# Designing a minibinder against a cupin barrel protein

The target was a bacterial Cupin 2 conserved barrel domain protein.

Target sequence: MHAVQSADIKSFAIGLMNLRPFAGQQLMAVRVDAPKGATAPAHSHPHEQMTLVISGRLRFRVGDEWRELGPLEIVHIPGGVEHEAIMEEDSVFFDLFHPIRADFLQRQAEAGS

Starting binder sequence: SMSKEEFFREYFEAWEEYVNAFMELVEELGEGEIDEEEFEERKEALAEAHRETMAELLERYEES

Co-folded model of the target and the binder:
């Protein structure tokens, strides 16, 4: 069994967001901590994604649809679909990926301790 | 040819530039240097430029 407290996972920053990847063999969970006003501007990737909000509030777009997401809400992003997010409050959420974001693991390994 | 490690490095460099440019644009709007119409135009221009960069990067990786 490999279990961790997610806040203890080694992090790296993108803009105002702090990312903490935790990977299995096929699945990855990424804890993201971001302050109000932080933004993941419009982008896409081949990985299928779900975003699960733990606390805070996100204004989230998948394709042509906008929606607000609060605690314990989940959104699905099919692979290749453009999406974006704006933190309306200080937020903690998890991005779940299949397959693993190997790029995130490389960035995590390169981050200084 | 482009290795997987080079692809990831270029991917994150492009993403960092995009996020930084977007945050600068948000700051200009908040300070009143641009209005919402100009913000939306430049936001879309940044998104398009990023899509083009990613498409070119992926093409180079798949061809190598």
């Amino acid at each position: 069994m490999h279990a961790v407290q997610s806040a203890d996972i080694k992090s790296f920053a993108i803009g105002l967001m702090n990312l903490r990847p935790f990977a299995g063999q096929q699945l990855m969970a990424v804890r993201v901590d971001a302050p109000k006003g932080a933004t993941a501007p419009a982008h896409s990737h081949p990985h299928e994604q779900m975003t699960l909000v733990i606390s805070g509030r996100l204004r989230f777009r998948v394709g042509d649809e906008w929606r607000e997401l609060g605690p314990l809400e989940i959104v699905h992003i099919p692979g290749g679909v453009e999406h974006e997010a704006i933190m309306e409050e200080d937020s903690v959420f998890f991005d779940l990926f299949h397959p693993i974001r190997a790029d995130f693991l490389q960035r995590q390994a390169e981050a200084g301790s | 040819s482009m290795s997987k490690e080079e692809f990831f490095r270029e991917y994150f460099e492009a993403w960092e530039e995009y996020v930084n440019a977007f945050m600068e644009l948000v700051e200009e709007l908040g300070e009143g240097e641009i209005d919402e119409e100009e913000f939306e135009e430049r936001k879309e221009a940044l998104a398009e430029a990023h899509r083009e960069t990613m498409a070119e990067l992926l093409e180079r990786y798949e061809e190598s």

All structures and outcomes described here were computed predictions, and none was tested by experiment.

## 1. Arg9 to His

The first variant changed Arg9, in the binder's first helix, to His. The starting design could not be placed reliably on the target, so Arg9 had no assignable partners. Incorporating the replacement left predicted affinity about the same. The binder's placement remained uncertain, and the starting design was kept as the parent sequence.

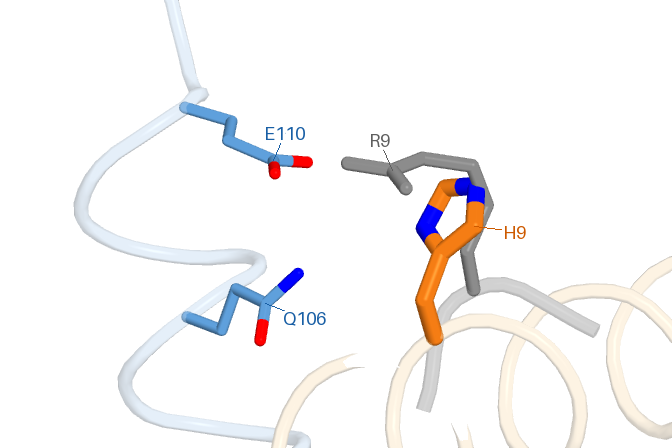
Arg9 to His near target Gln106 and Glu110, with the old side chain in gray, the new one in orange and target residues in blue. These views use one predicted model apiece and draw its polar contacts as dashes; the text goes by what most predictions agree on, which may be fewer bonds.

## 2. Met23 to Gln

Met23, farther along the first helix and likewise without assignable partners, was changed to Gln. Predicted binding under this replacement was improved, and the variant became the parent sequence.

Gln23 lay against target Leu16 and formed hydrogen bonds with target Thr39 and the backbone of Gly37. Unlike methionine, glutamine readily donates and accepts hydrogen bonds, which probably helped locate the helix against this target strand.

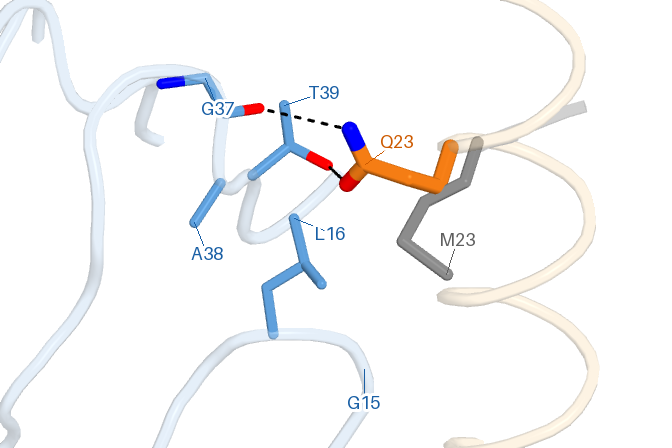
Met23 to Gln, with target Leu16, Gly37, Ala38 and Thr39.

## 3. Ala47 to Lys

In the binder's second helix, Ala47, which had no consistent contact with the target, was changed to Lys. The replacement was predicted to be beneficial for binding and was carried forward.

Lys47 formed a salt bridge with target Glu82, although it also approached the positively charged target Arg61. Elsewhere, binder Arg9 paired with target Glu110. The new attractions apparently outweighed any repulsion.

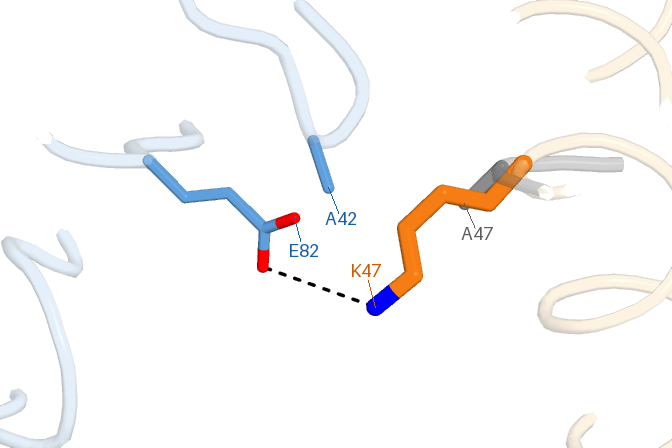
Ala47 to Lys, with target Ala42 and Glu82.

## 4. Glu5 to Arg

Glu5, near the start of the first helix, was changed to Arg. The glutamate had rested against target Gln106 and made a backbone hydrogen bond to it. Once the replacement was made, the modelled interaction was preserved at about its former strength, and the parent sequence stood.

Arg5 engaged Gln106 in the same way, while binder Lys47 no longer lay near target Arg61. A backbone hydrogen bond needs no particular side chain, which may explain why reversing the charge mattered so little.

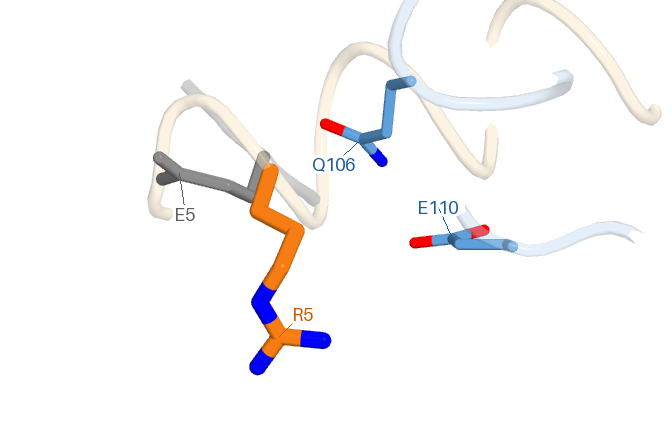
Glu5 to Arg, with target Gln106 and Glu110.

## 5. Phe8 to Val

Phe8 of the first helix, which lay against Ala102, Asp103 and Gln106 of a target helix, was changed to Val. Against the parent sequence, the replacement was predicted to leave binding essentially unchanged, and it was not retained.

Val8 reached the same residues. Binder Phe12 gained contact with target Asp103, while binder Glu5 lost its packing against Gln106. This patch did not appear to require an aromatic ring.

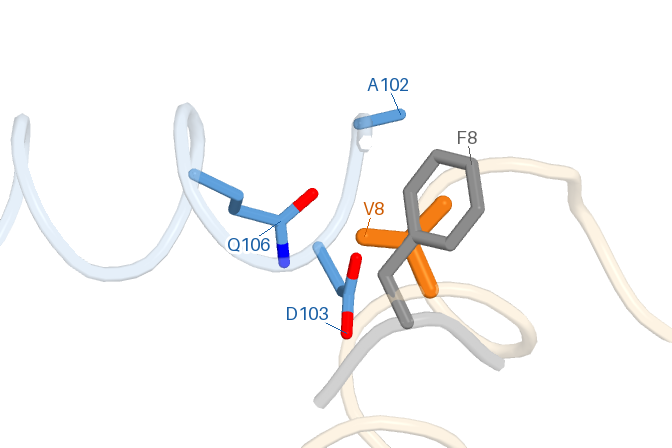
Phe8 to Val, with target Ala102, Asp103 and Gln106.

## 6. Tyr18 to Phe

Tyr18, in the first helix, was changed to Phe. The tyrosine had leaned on Pro41 in a target loop and formed a hydrogen bond with the backbone of neighboring Ala42. Swapping in Phe gave a weaker predicted binder, so Tyr18 stayed.

The ring still met Pro41, but without the hydroxyl group the hydrogen bond disappeared, a likely cause of the decline. Contacts also shifted along the helix: binder Tyr11, Phe12 and Glu16 gained interactions, whereas Glu5 lost its hold on target Gln106 and Phe8 left target Ala102.

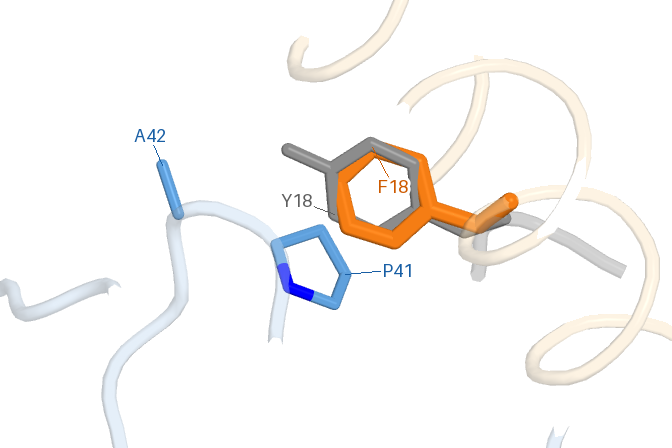
Tyr18 to Phe, with target Pro41 and Ala42.

## 7. Phe12 to Leu

Binder Phe12, in the first helix, was changed to Leu. Its ring had contacted the target's Phe12, Ile14 and Arg107. Incorporating Leu boosted predicted affinity, and this variant became the parent sequence.

Leu12 settled against Asp103, Phe104 and Arg107 of the target helix. Binder Trp15 now reached target Ala40 and binder Glu16 reached target Ile14, although binder Tyr11 parted from Asp103. The smaller, still hydrophobic side chain may have let the surfaces fit more closely.

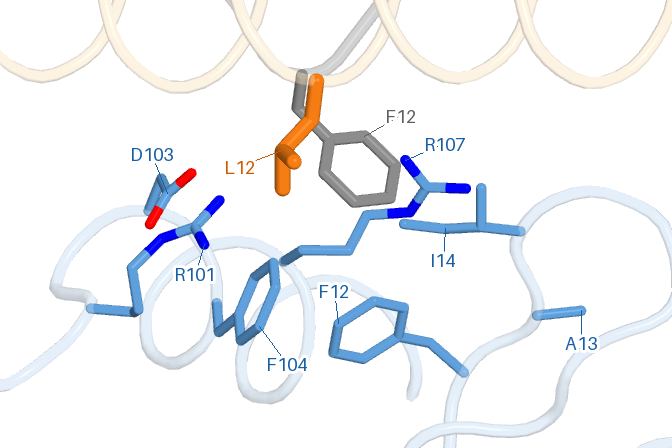
Binder Phe12 to Leu, with target Phe12, Ile14, Asp103, Phe104 and Arg107.

## 8. Glu16 to Tyr

One helical turn farther on, binder Glu16 was changed to Tyr. The glutamate had touched target Ile14 and formed a salt bridge with target Arg107. Predicted binding under this replacement was severely impaired, and the variant was set aside.

Tyr16 maintained the contact with Ile14, but its neutral side chain could not form the salt bridge. Pairing with the charge of Arg107 therefore seemed to be an important job of this position.

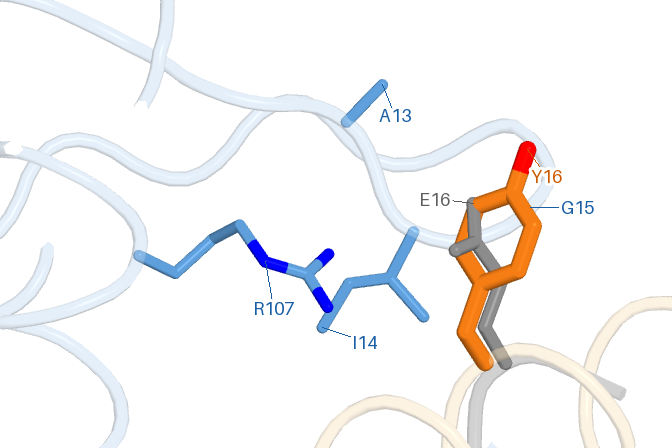
Glu16 to Tyr, with target Ala13, Ile14, Gly15 and Arg107.

## 9. Leu12 to Ala

Binder Leu12, seated against target Asp103, Phe104 and Arg107, was changed to Ala. Relative to the parent sequence, the replacement was predicted to be highly detrimental to binding, and Leu12 was kept.

Ala12 only grazed Asp103 and Arg107 and no longer reached Phe104. Binder Glu5 also lost its hydrogen bond to target Gln106, and added packing by binder Tyr11 and Tyr18 did not compensate. Although leucine had outperformed the larger phenylalanine, a methyl group was probably too small to fill the space.

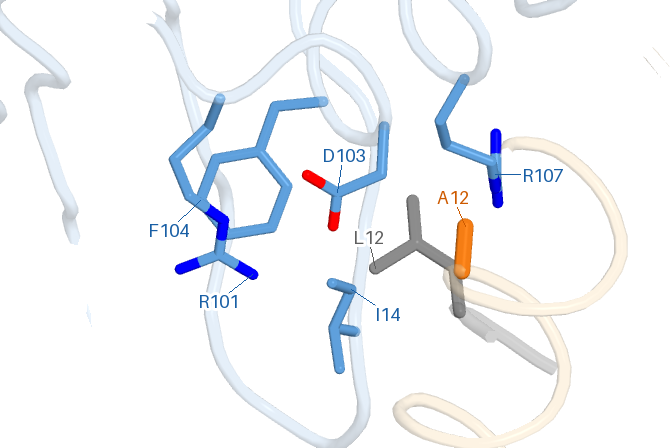
Leu12 to Ala, with target Asp103, Phe104 and Arg107.

## 10. Phe8 to Thr, Tyr18 to Asp and Gln23 to Gly

This variant combined Phe8 to Thr, Tyr18 to Asp and Gln23 to Gly along the first helix. Phe8 had contacted target Ala102, Asp103 and Gln106, and Tyr18 had engaged target Pro41 and Ala42. Gln23 had lain against target Leu16 and Ala38, with hydrogen bonds to Gly37 and Thr39. Once the replacements were made, the predicted interaction was greatly undermined, and none was kept.

The binder no longer had a reliable position on the target. Lost packing, lost hydrogen bonds and glycine's low helix propensity could all have contributed, but their effects could not be separated.

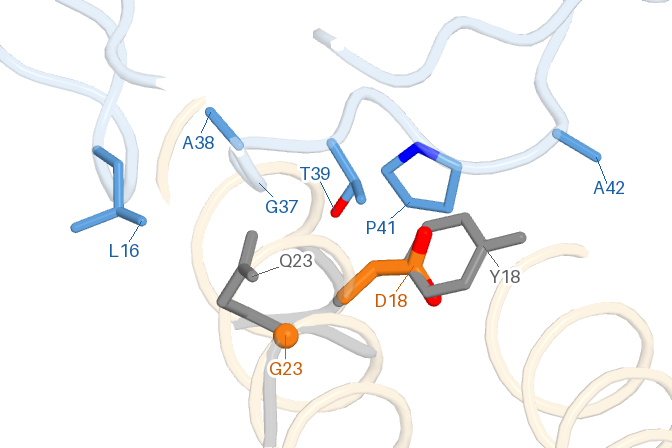
Gln23 to Gly and Tyr18 to Asp, superimposed on the parent's pose, with target Leu16, Gly37, Ala38, Thr39, Pro41 and Ala42.

## 11. Glu5 to Arg

Glu5 to Arg was tried again, now in a parent sequence containing Leu12. Glu5 still rested on target Gln106 and made a backbone hydrogen bond to it. Against this parent, the replacement was predicted to give an equally good binder, and it was not adopted.

Arg5 kept the Gln106 contacts and this time added a salt bridge with target Glu110. The contacts did not explain why this brought no gain, though the cost of drawing charges away from water can cancel their attraction.

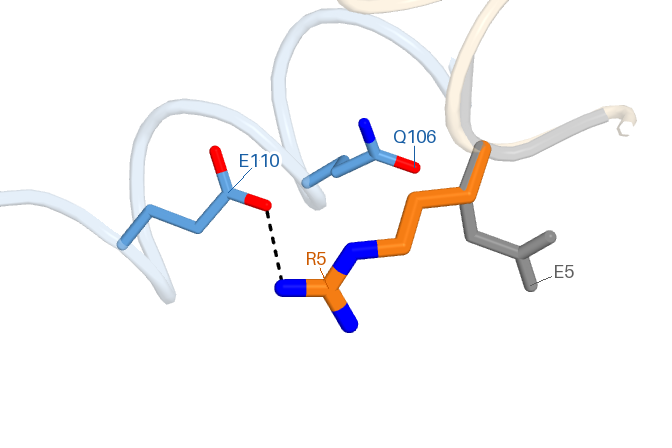
Glu5 to Arg, beside target Gln106 and Glu110.

## 12. Tyr18 to Val

Binder Tyr18, with its ring on target Pro41 and its hydrogen bond to the Ala42 backbone, was changed to Val. Swapping in Val left a much weaker predicted binder, so the parent sequence was retained.

Val18 scarcely reached Pro41 and made no hydrogen bond to Ala42. Binder Gln23 also lost its bond to the target Thr39 backbone, and binder Lys47 its salt bridge with target Glu82. Together with the milder decline for Phe, this suggested that both the ring and the hydroxyl mattered.

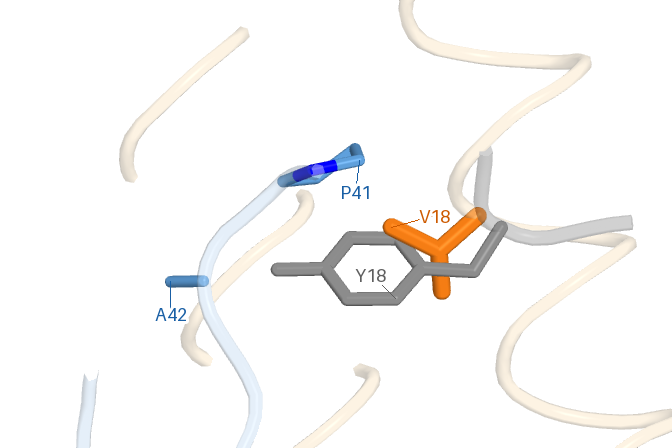
Tyr18 to Val, with target Pro41 and Ala42.

## 13. Glu5 to Arg, Phe8 to Leu and Phe22 to His

Glu5 to Arg, Phe8 to Leu and Phe22 to His were made together in the first helix. On the target, Glu5 had contacted Gln106; Phe8 had met Ala102, Asp103 and Gln106; and Phe22 had lain against Thr39 and Pro41. Incorporating the replacements raised predicted affinity, and all were carried forward.

Each new residue kept its predecessor's partners, and Arg5 added the salt bridge with target Glu110. Binder Tyr11 regained target Asp103 and binder Leu12 extended to target Phe12 and Ile14, while binder Gln23 lost its hydrogen bond to the Thr39 side chain. Broader packing around Leu12 may have contributed. Arg5 alone had been neutral, and no single replacement could be credited.

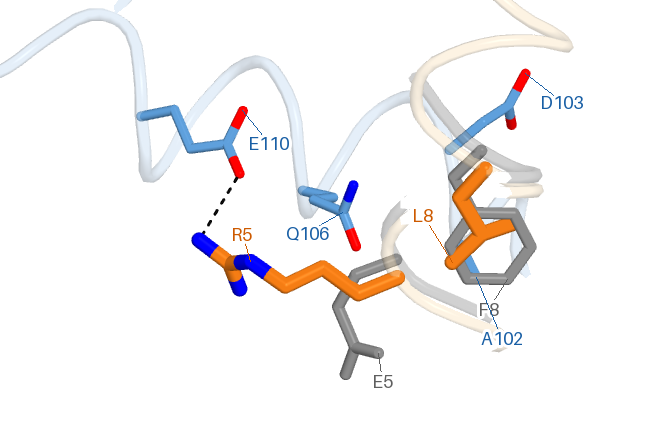
Phe8 to Leu and Glu5 to Arg, with target Ala102, Asp103, Gln106 and Glu110.

## 14. Trp15 to Phe

Trp15, midway along the first helix and in contact with target Ala40, Pro41 and His43, was changed to Phe. Predicted binding under this replacement was preserved, and the parent sequence kept Trp15.

Phe15 stayed against His43, gave up Ala40 and Pro41, and picked up target Ile14. The new hydrophobic contact may have offset those lost.

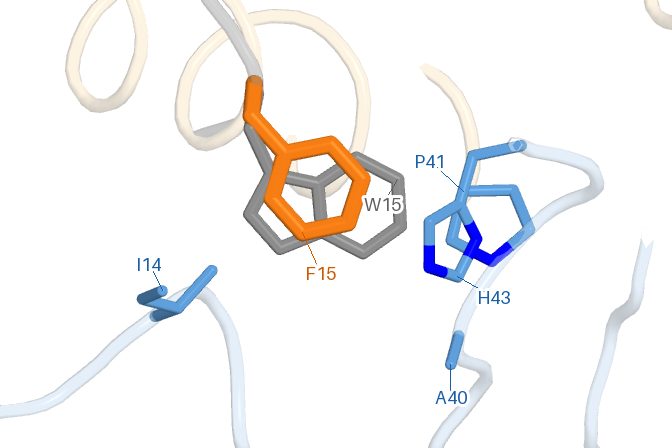
Trp15 to Phe, with target Ile14, Ala40, Pro41 and His43.

## 15. Arg5 to Thr

Binder Arg5 was changed to Thr. The arginine had paired with target Glu110, besides its packing and backbone hydrogen bond with Gln106. The replacement was predicted to be neutral for binding and was not carried forward.

Thr5 retained only the backbone hydrogen bond. As in the earlier comparisons of Glu and Arg, the side chain here appeared to contribute little.

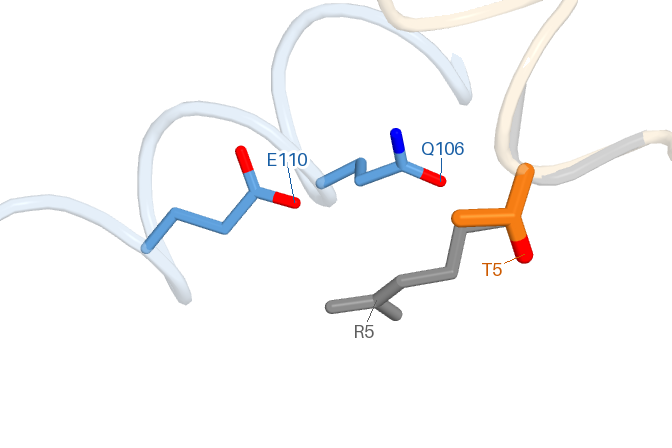
Arg5 to Thr, with target Gln106 and Glu110.

## 16. Tyr11 to Leu, Leu12 to Val and Val19 to Ser

This variant combined Tyr11 to Leu, Leu12 to Val and Val19 to Ser in the first helix. On the target, Tyr11 had touched Asp103; Leu12 had contacted Phe12, Ile14, Asp103, Phe104 and Arg107; and Val19 had met Ile14 and Pro41. Once the replacements were made, the computed interaction was weakened, and the parent sequence stood.

Leu11 still met Asp103, but Val12 kept only Asp103 and Arg107, and Ser19 merely brushed its partners. Binder Lys47 lost contact with target Ala42, while binder Gln23 regained a hydrogen bond to target Thr39. Reduced hydrophobic packing was a plausible cause, although no replacement was tested alone.

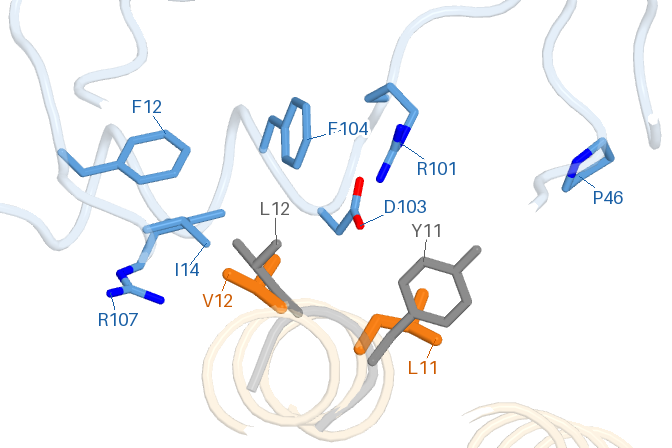
Leu12 to Val and Tyr11 to Leu, with target Phe12, Ile14, Asp103, Phe104 and Arg107.

## The resulting design and the target's preferences

Variant 13 was the best design overall, with a confidently modelled interface and far better predicted binding than the start. It carried Glu5 to Arg, Phe8 to Leu, Phe12 to Leu, Phe22 to His, Met23 to Gln and Ala47 to Lys.

Final binder sequence: SMSKREFLREYLEAWEEYVNAHQELVEELGEGEIDEEEFEERKEALKEAHRETMAELLERYEES

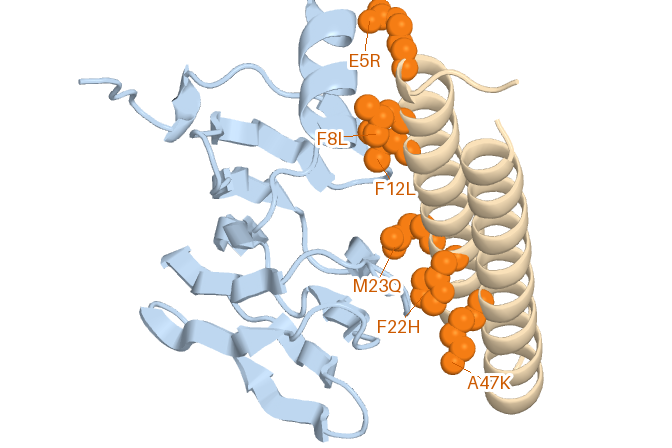
The whole final complex, with the target in pale blue, the binder in pale orange and side chains that differ from the start as orange spheres.

The predictions favored an interface carried mainly by the binder's first helix, with hydrophobic packing supported by specific polar contacts. Leucine was the best residue tried at position 12, where it met target Phe12, Ile14 and Phe104. Also favored were glutamate at 16 opposite target Arg107, tyrosine at 18 for target Pro41 and the Ala42 backbone, and glutamine at 23 for hydrogen bonds to target Gly37 and Thr39. On the second helix, lysine was favored at 47 opposite target Glu82. Binder Lys43 similarly paired with target Glu84 but was never varied.

Other binder positions were more permissive: 5 accepted Glu, Arg or Thr, 8 accepted hydrophobic side chains of several sizes, and 15 accepted either aromatic residue tried. Positions 11, 19 and 22 touched the target but were changed only in combinations, so their individual needs remained uncertain. The predictions argued against shrinking Leu12, exchanging the charge of Glu16 for a bulky neutral ring, or removing the hydroxyl or ring of Tyr18.